# A Nanobody Against a Carboxypeptidase-Related Protein

An arginine, flanked in its loop by a leucine and a proline, lies at the centre of a site on a putative D,D-carboxypeptidase-related protein from Gammaproteobacteria. This protein is the target, and the binder is a 116-residue nanobody. All complexes described here are modelled, and the binding outcomes are predictions drawn from them rather than measurements.

Target sequence: MRTPSTIIPPLTELELTGQVQSHVIELPSQPNLIHQQVLAAFQQLQARAKHAGFNLDVVSSFRSFEQQLRIWNNKFNGLRPILDHDSQPLDPTILSEEEKVFAILRWSMLPGASRHHWGTEIDVCDYSALPQGYQLQLIPQEYDEGGYLASFSTWLDKNIADCGFYRPYRQDLGGVSREPWHLSYLPIAVEAQKEYTLALAIDTIRNADIQGKVAILTNIERIYTQYINNVSAPN

Starting nanobody: QLQLVESGGGLVQAGGSLRLSCTASGSYVYMGWFRQGPGKEREFVAYIFVSTDSTYYADSVKGRFTISRDNAKNTLYLQMNSLKSEDTAVYYCAAAGSWHDDSIVWGKGTRVTVSS

Predicted structure:
Amino acid sequence: MRTPSTIIPPLTELELTGQVQSHVIELPSQPNLIHQQVLAAFQQLQARAKHAGFNLDVVSSFRSFEQQLRIWNNKFNGLRPILDHDSQPLDPTILSEEEKVFAILRWSMLPGASRHHWGTEIDVCDYSALPQGYQLQLIPQEYDEGGYLASFSTWLDKNIADCGFYRPYRQDLGGVSREPWHLSYLPIAVEAQKEYTLALAIDTIRNADIQGKVAILTNIERIYTQYINNVSAPN
Amino acid sequence: QLQLVESGGGLVQAGGSLRLSCTASGSYVYMGWFRQGPGKEREFVAYIFVSTDSTYYADSVKGRFTISRDNAKNTLYLQMNSLKSEDTAVYYCAAAGSWHDDSIVWGKGTRVTVSS
Repeated sequence: MRTPSTIIPPLTELELTGQVQSHVIELPSQPNLIHQQVLAAFQQLQARAKHAGFNLDVVSSFRSFEQQLRIWNNKFNGLRPILDHDSQPLDPTILSEEEKVFAILRWSMLPGASRHHWGTEIDVCDYSALPQGYQLQLIPQEYDEGGYLASFSTWLDKNIADCGFYRPYRQDLGGVSREPWHLSYLPIAVEAQKEYTLALAIDTIRNADIQGKVAILTNIERIYTQYINNVSAPN
Repeated sequence: QLQLVESGGGLVQAGGSLRLSCTASGSYVYMGWFRQGPGKEREFVAYIFVSTDSTYYADSVKGRFTISRDNAKNTLYLQMNSLKSEDTAVYYCAAAGSWHDDSIVWGKGTRVTVSS
């Protein structure tokens, strides 16, 4: 069956914020979900990667509102470490609530505001490039020069645009840190980003059982500009 | 799959000591100890990071508790000295396999009771 060629329906507010799964489907070979209109493009990219000697493997993809809320609250409450700009752990006992909010935002978006809610975002690696027994840490150093995934990452830079993908966190623009693993399907993600307004962000946070809510809402205009909307341009 | 097995809990008099152990069956980026006292939420006690061997402690246990690990046995320890009645809790070992994985692996917990 072919997808429609002319109109891509906009995501609803519930889809944008990851509160429903009506826009996503399960990948054929694993329990990860992606937006239904991304599947063909991702499979094309996987086939190209395979032909070039890489396995384009999925680390994570769609994340529900509730999954993102767990990540956020676990970090805020000290059940998970928070990493600094250099991927080194912060001391969880010295951070004020506002400091925690911005430290978490370096690597993890607010529930409701994550691009992963759209089903267009895929964290990728090549597990076959890792030594046996090595645990993927998902840090930039693994993809950089000298890392096990360096050749894979270089291939991604040169090839993902041909299948409609880009890296929204290709460089650190003063918001979310560089995430070389993070791919985004541009045709859907660009429209989702336009639809994700400041007002939607405020309403979503107001209604959530999220830790640090007062600090978040006090700073929400800065967070929206500097983190939520602050992504690299497509190449 | 990463699995965690704790041991070492028990009954001890105030001022006494216990050592908790947690053996991991896989690789991790951090391990830590958490506890849940009667009627309280689960709270952070200490953790150690694989890449740096850096240790971090909750204010309530600094100077009394020491976290350490034995890489050959893939085992995490919590040495608890100068125990107080407020240290009474179920102690849990926790670990994650990567920094961005949304799941935390928890042990079953081991009970520590400090009597006065």

Residues are numbered sequentially along each chain, not by an antibody scheme. The central arginine is target Arg80, between Leu79 and Pro81. Around it lie a helix carrying Gln67, Arg70, Ile71 and Asn74, a strand carrying Val59 and Ser60, and loop segments near Pro89 and Gln137. At the start, the nanobody's third binding loop, CDR3, makes backbone hydrogen bonds to Arg80. Each trial modifies the current lead, the best design so far, and is judged against it.

## CDR3 and the rim of the site

Trial 1 changes binder Asp101 to Trp. The aspartate sits in CDR3, where its backbone hydrogen-bonds to target Arg80. Following this change, the modelled complex shows impaired binding, and the starting design remains the lead. The variant cannot be placed reliably on the target, so its contacts are unknown. A bulky indole may disturb the loop shape that presents the backbone to Arg80.

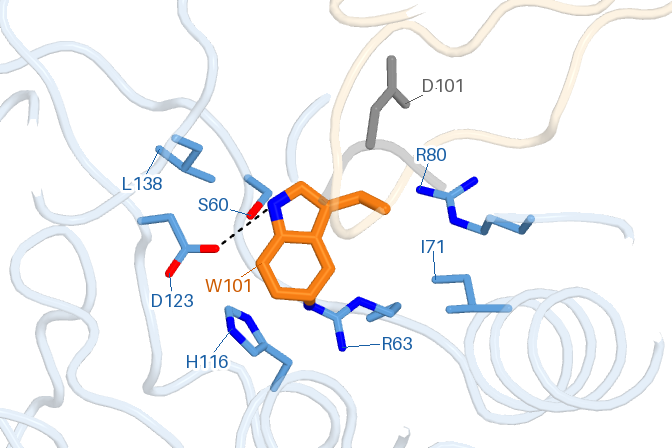
Binder Asp101 to Trp, with the old side chain in gray, the new one in orange, and target residues including Arg63, Ile71 and Arg80 in blue. Dashes in these pictures mark polar contacts in a single prediction; the description keeps to bonds found in a majority of the models.

Trial 2 changes binder Asp102, which rests against Ile71 of the target helix, to Thr. For this variant, we'd expect binding to be weaker than the current lead's, and it is set aside. No dependable arrangement of the complex emerges. Threonine removes a negative charge near target Arg70 and branches close to the backbone, either of which could be costly.

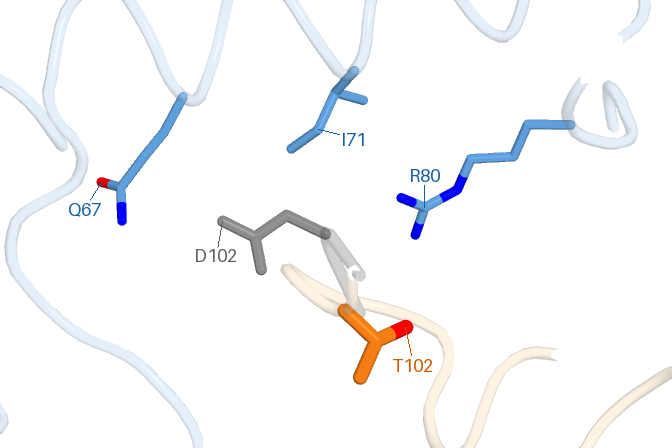
Binder Asp102 to Thr, beside target Gln67, Ile71 and Arg80.

Trial 3 changes binder Tyr56 to Phe and His100 to Tyr. Tyr56 lies along target Pro89, Leu90, Asp91 and Pro92, while His100 meets target Leu138. The predicted effect on binding is an improvement, and both changes are carried forward.

Phe56 keeps its predecessor's contacts except for Pro92. Tyr100 retains Leu138, reaches target Val59 and Ser60, and makes a backbone hydrogen bond to target Arg63. The larger ring's reach to the strand is a plausible explanation, but neither change is tested alone, so the credit cannot be assigned.

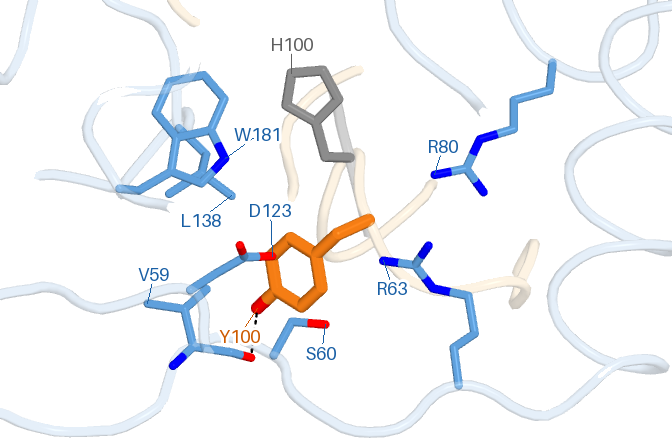
Binder His100 to Tyr, among target residues including Val59, Ser60, Arg63 and Leu138.

Trial 4 changes binder Gly97 to Arg. In the current lead, this CDR3 glycine has no consistent partner on the target. Given this change, the model would expect essentially unaltered binding, and glycine stays. The arginine only grazes target Gln135, which suggests that its long, charged side chain finds little to engage.

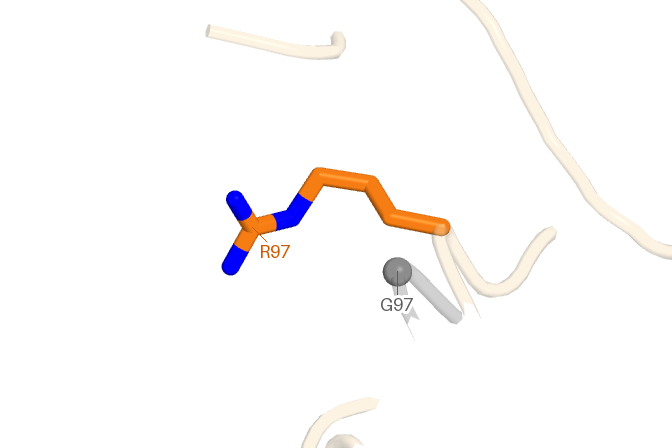
Binder Gly97 to Arg, with no target residue near enough to be drawn.

## The surface facing the central loop

Trial 5 changes binder Tyr30 to Trp and Tyr47 to Phe. Both rings lie against target Pro81, and Tyr47 also hydrogen-bonds to the backbone of target Gly78. Following these changes, predicted binding is severely impaired, and the pair is dropped. The model finds no convincing placement for the nanobody. Tryptophan may crowd the central loop, and phenylalanine lacks a hydroxyl to offer Gly78, but the two effects cannot be separated.

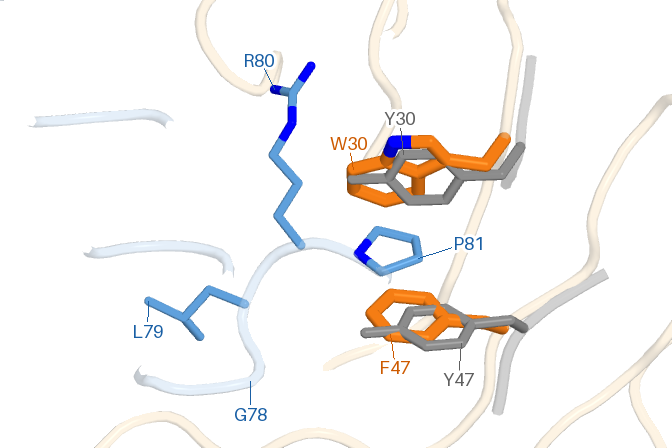
Binder Tyr30 to Trp and Tyr47 to Phe, around target Gly78, Leu79, Arg80 and Pro81.

Trial 6 changes binder Ala96 to Ile. The alanine, at the base of CDR3, just brushes target Arg80. For this variant, we'd expect stronger binding than the current lead's, and it becomes the new lead.

Ile96 settles against Arg80, although the backbone hydrogen bond from binder Ser98 to that arginine is lost. Arginine has a hydrocarbon stem and a flat face, both of which can accept a nonpolar neighbour. The closer fit probably outweighs the lost bond.

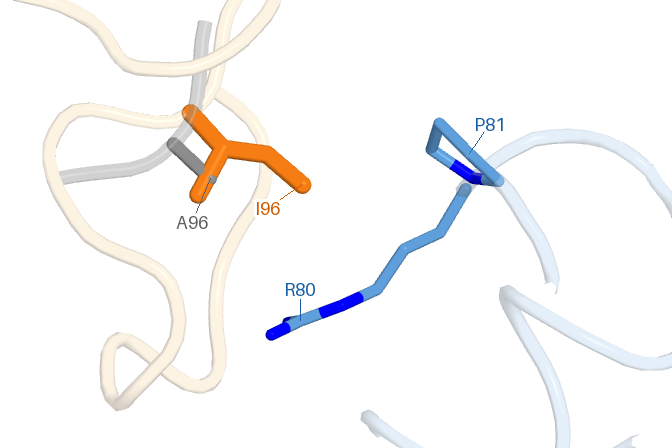
Binder Ala96 to Ile, next to target Arg80 and Pro81.

Trial 7 changes binder Tyr30 to Leu. In the current lead, the tyrosine contacts target Pro81 and hydrogen-bonds to the backbone of target Leu79. The computed effect on binding is a reduction, so tyrosine is kept. Leucine preserves the Pro81 contact but loses the hydrogen bond, suggesting that nonpolar contact alone does not replace a ring bearing a hydroxyl.

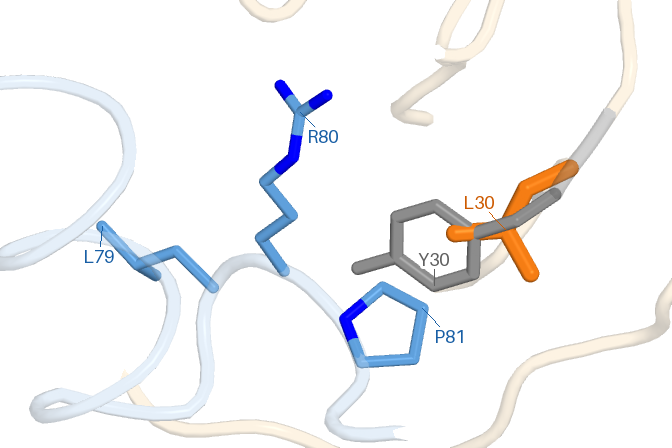
Binder Tyr30 to Leu, facing target Leu79, Arg80 and Pro81.

Trial 8 changes binder Gly97, now in faint contact with target Gln135, to Asp. Given this change, the model would expect diminished binding, and the lead stands. Asp97 makes a backbone hydrogen bond to Gln135, so the contacts do not explain the decline. Since arginine is tolerated here in an earlier lead, the cause may be particular to aspartate rather than to the loss of glycine.

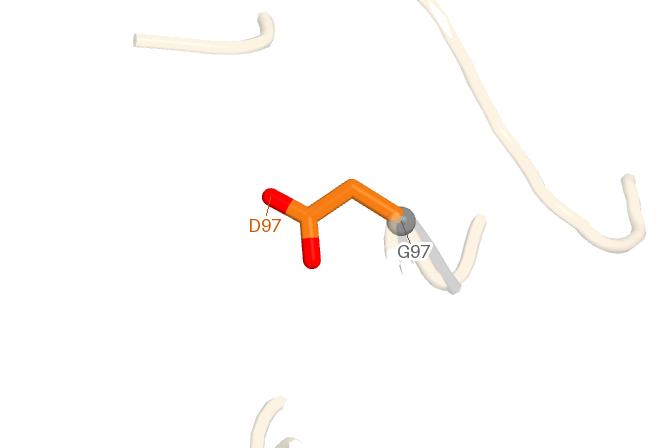
Binder Gly97 to Asp, with no target residue within drawing distance.

Trial 9 changes binder Ile104 to Ala. This isoleucine, late in CDR3, spans Asn74 of the target helix and Leu79 of the central loop. Following the change, the modelled complex shows greatly impaired binding, and isoleucine is retained. The variant's position on the target is uncertain. A methyl group is probably too small to fill the space between helix and loop.

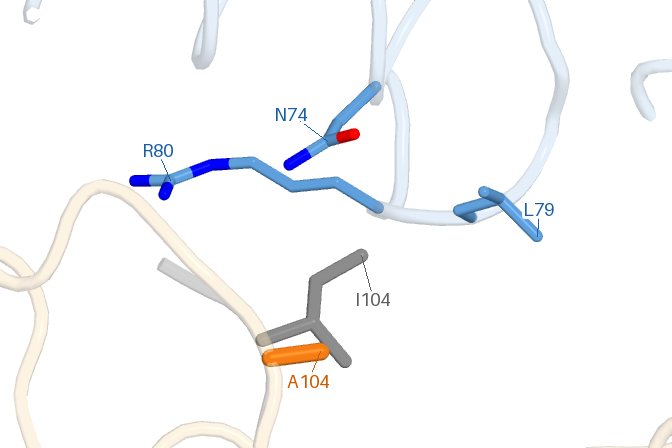
Binder Ile104 to Ala, near target Asn74, Leu79 and Arg80.

## The helix, the strand and the base of CDR3

Trial 10 changes binder Ser54 to Asp and Asp102 to Glu. Ser54 skims target Gln88, while Asp102 now lies against target Gln67, Arg70 and Ile71 and forms a salt bridge with Arg70. The predicted effect is a reduction in binding, and neither change is kept.

Asp54 makes only glancing contact with target Gln88 and Pro89. Glu102 keeps the salt bridge and adds a hydrogen bond to Gln67. Elsewhere, binder Phe49 loses target Pro81 and binder Trp106 loses target Leu79, although a close approach of like charges between binder Asp59 and target Asp91 also disappears. The nanobody may shift, giving up more at the central loop than it gains.

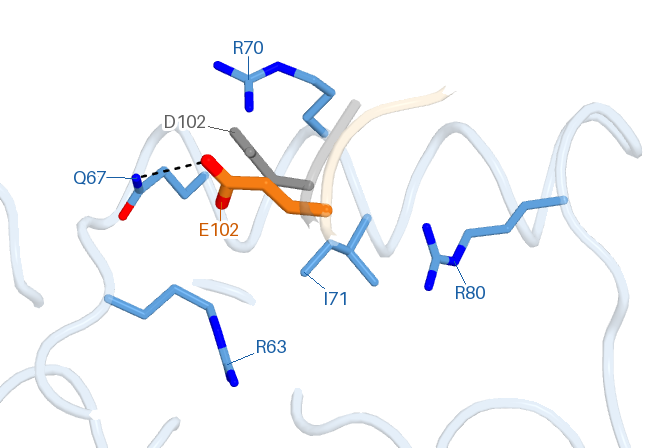
Binder Asp102 to Glu, with target residues including Gln67, Arg70 and Ile71.

Trial 11 changes binder Tyr30 to Ile and Ile96 to Glu. Tyr30 touches target Pro81 and hydrogen-bonds to the Leu79 backbone, and Ile96 leans on target Arg80. For this variant, we'd expect binding to be much weaker than the current lead's, and it is discarded. No trustworthy geometry is obtained. Glutamate might seem a natural partner for arginine, but burying a charge is costly without a well-aligned salt bridge, and the tyrosine's hydrogen bond is sacrificed as well.

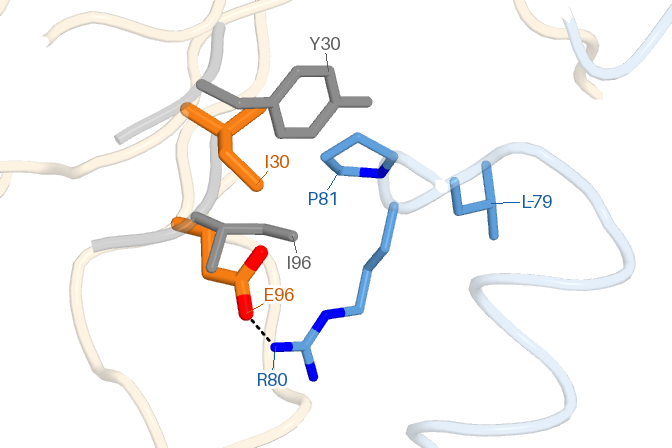
Binder Tyr30 to Ile and Ile96 to Glu, beside target Leu79, Arg80 and Pro81.

Trial 12 changes binder Tyr47 to Ile and Tyr100 to Thr. Tyr47 covers target Pro81 and Pro89, and Tyr100 covers target Val59 and Ser60. Given these changes, the model would expect diminished binding, so both tyrosines stay. Ile47 keeps only Pro89, and Thr100 only Ser60. Each smaller side chain appears to lack the span of the ring, though either could account for the loss.

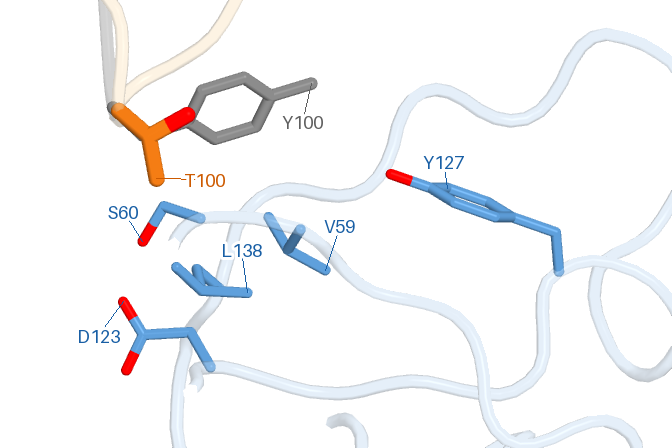
Binder Tyr100 to Thr, near target residues including Val59, Ser60 and Leu138.

Trial 13 changes binder Ile96, which sits against target Arg80, to Gly. Following this change, the modelled complex shows impaired binding, and the lead is unchanged. Gly96 holds no persistent contact with the target. Removing the side chain probably leaves a gap beside Arg80 and may also loosen CDR3.

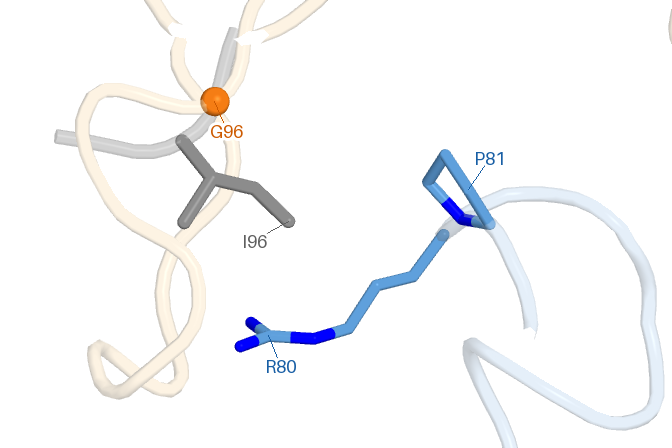
Binder Ile96 to Gly, opposite target Arg80 and Pro81.

Trial 14 changes the same binder Ile96, the neighbour of target Arg80, to Tyr. The computed effect on binding is a large reduction, and isoleucine again stays. The model cannot settle on a bound arrangement. Together with alanine and glycine, this suggests a space of limited size, which small residues underfill and tyrosine overfills.

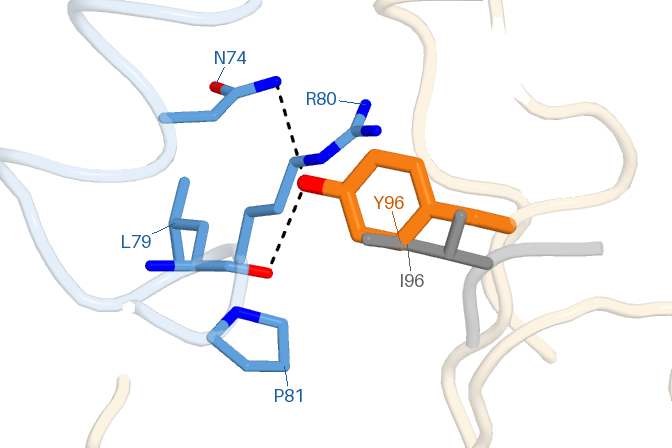
Binder Ile96 to Tyr, with target Asn74, Leu79, Arg80 and Pro81.

Trial 15 changes binder Ser103 to Glu. This CDR3 serine only just reaches Arg70 on the target helix. For this variant, we'd expect stronger binding than the current lead's, and the change is adopted.

Glu103 lies against Arg70, and binder Val50 gains a contact with target Gln137. The longer side chain and its opposite charge plausibly suit the arginine, although no salt bridge between them appears in the model.

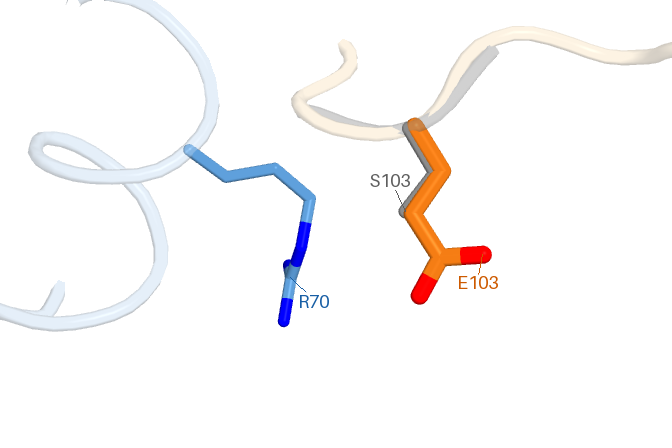
Binder Ser103 to Glu, alongside target Arg70.

## The proline of the central loop

Trial 16 changes binder Tyr30 to Ile on its own. In the current lead, the tyrosine rests on target Pro81. Given this change, the model would expect diminished binding, and tyrosine is retained.

Ile30 also meets Pro81, so the contacts alone do not explain the result. As with leucine, a branched side chain may fit the proline less well than a flat ring. The loss is milder than in trial 11, suggesting that Glu96 adds to the damage there, although the two trials start from different leads.

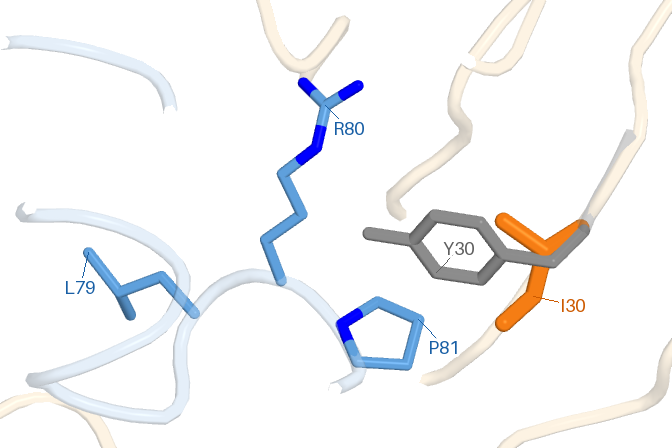
Binder Tyr30 to Ile, by target Leu79, Arg80 and Pro81.

## The interface as a whole

The best design is the lead from trial 15, which carries Tyr56 to Phe, Ala96 to Ile, His100 to Tyr and Ser103 to Glu. Its predicted binding is far better than the starting design's, and its interface is modelled with moderate confidence.

Final nanobody: QLQLVESGGGLVQAGGSLRLSCTASGSYVYMGWFRQGPGKEREFVAYIFVSTDSTFYADSVKGRFTISRDNAKNTLYLQMNSLKSEDTAVYYCAAIGSWYDDEIVWGKGTRVTVSS

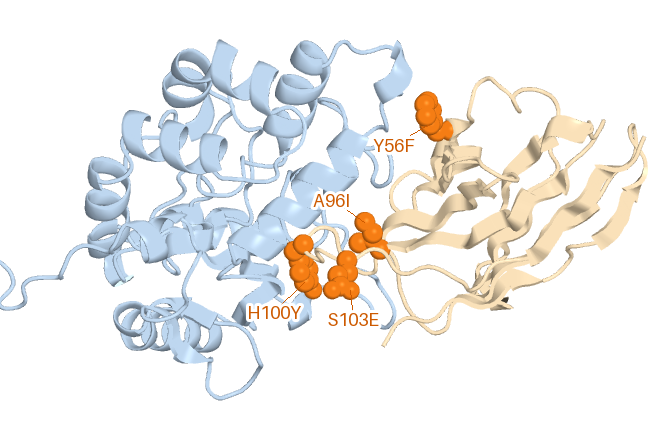
The whole final complex, with the target in pale blue, the binder in pale orange, and the side chains that differ from the start as orange spheres.

The predictions favor a binder that encloses the target's central loop in closely fitted, largely nonpolar side chains. Binder position 96 suits a medium-sized hydrophobic residue, isoleucine, against target Arg80, and position 104 needs similar bulk against target Asn74 and Leu79. Tyrosine is preferred at binder position 30, against target Pro81. Paired changes also support, less directly, binder Tyr47 on that proline, Phe56 along the target's Pro89 loop and Tyr100 on its strand.

Toward the target helix, the predictions favor acidic residues, with binder Asp102 and Glu103 meeting Arg70. Binder Asp101, whose backbone holds target Arg80, is best left in place. The changes to avoid in the binder are large rings at positions 96 and 101, very small side chains at 96 and 104, aliphatic residues at 30, threonine at 102, and negative charge at 97 and probably at 96.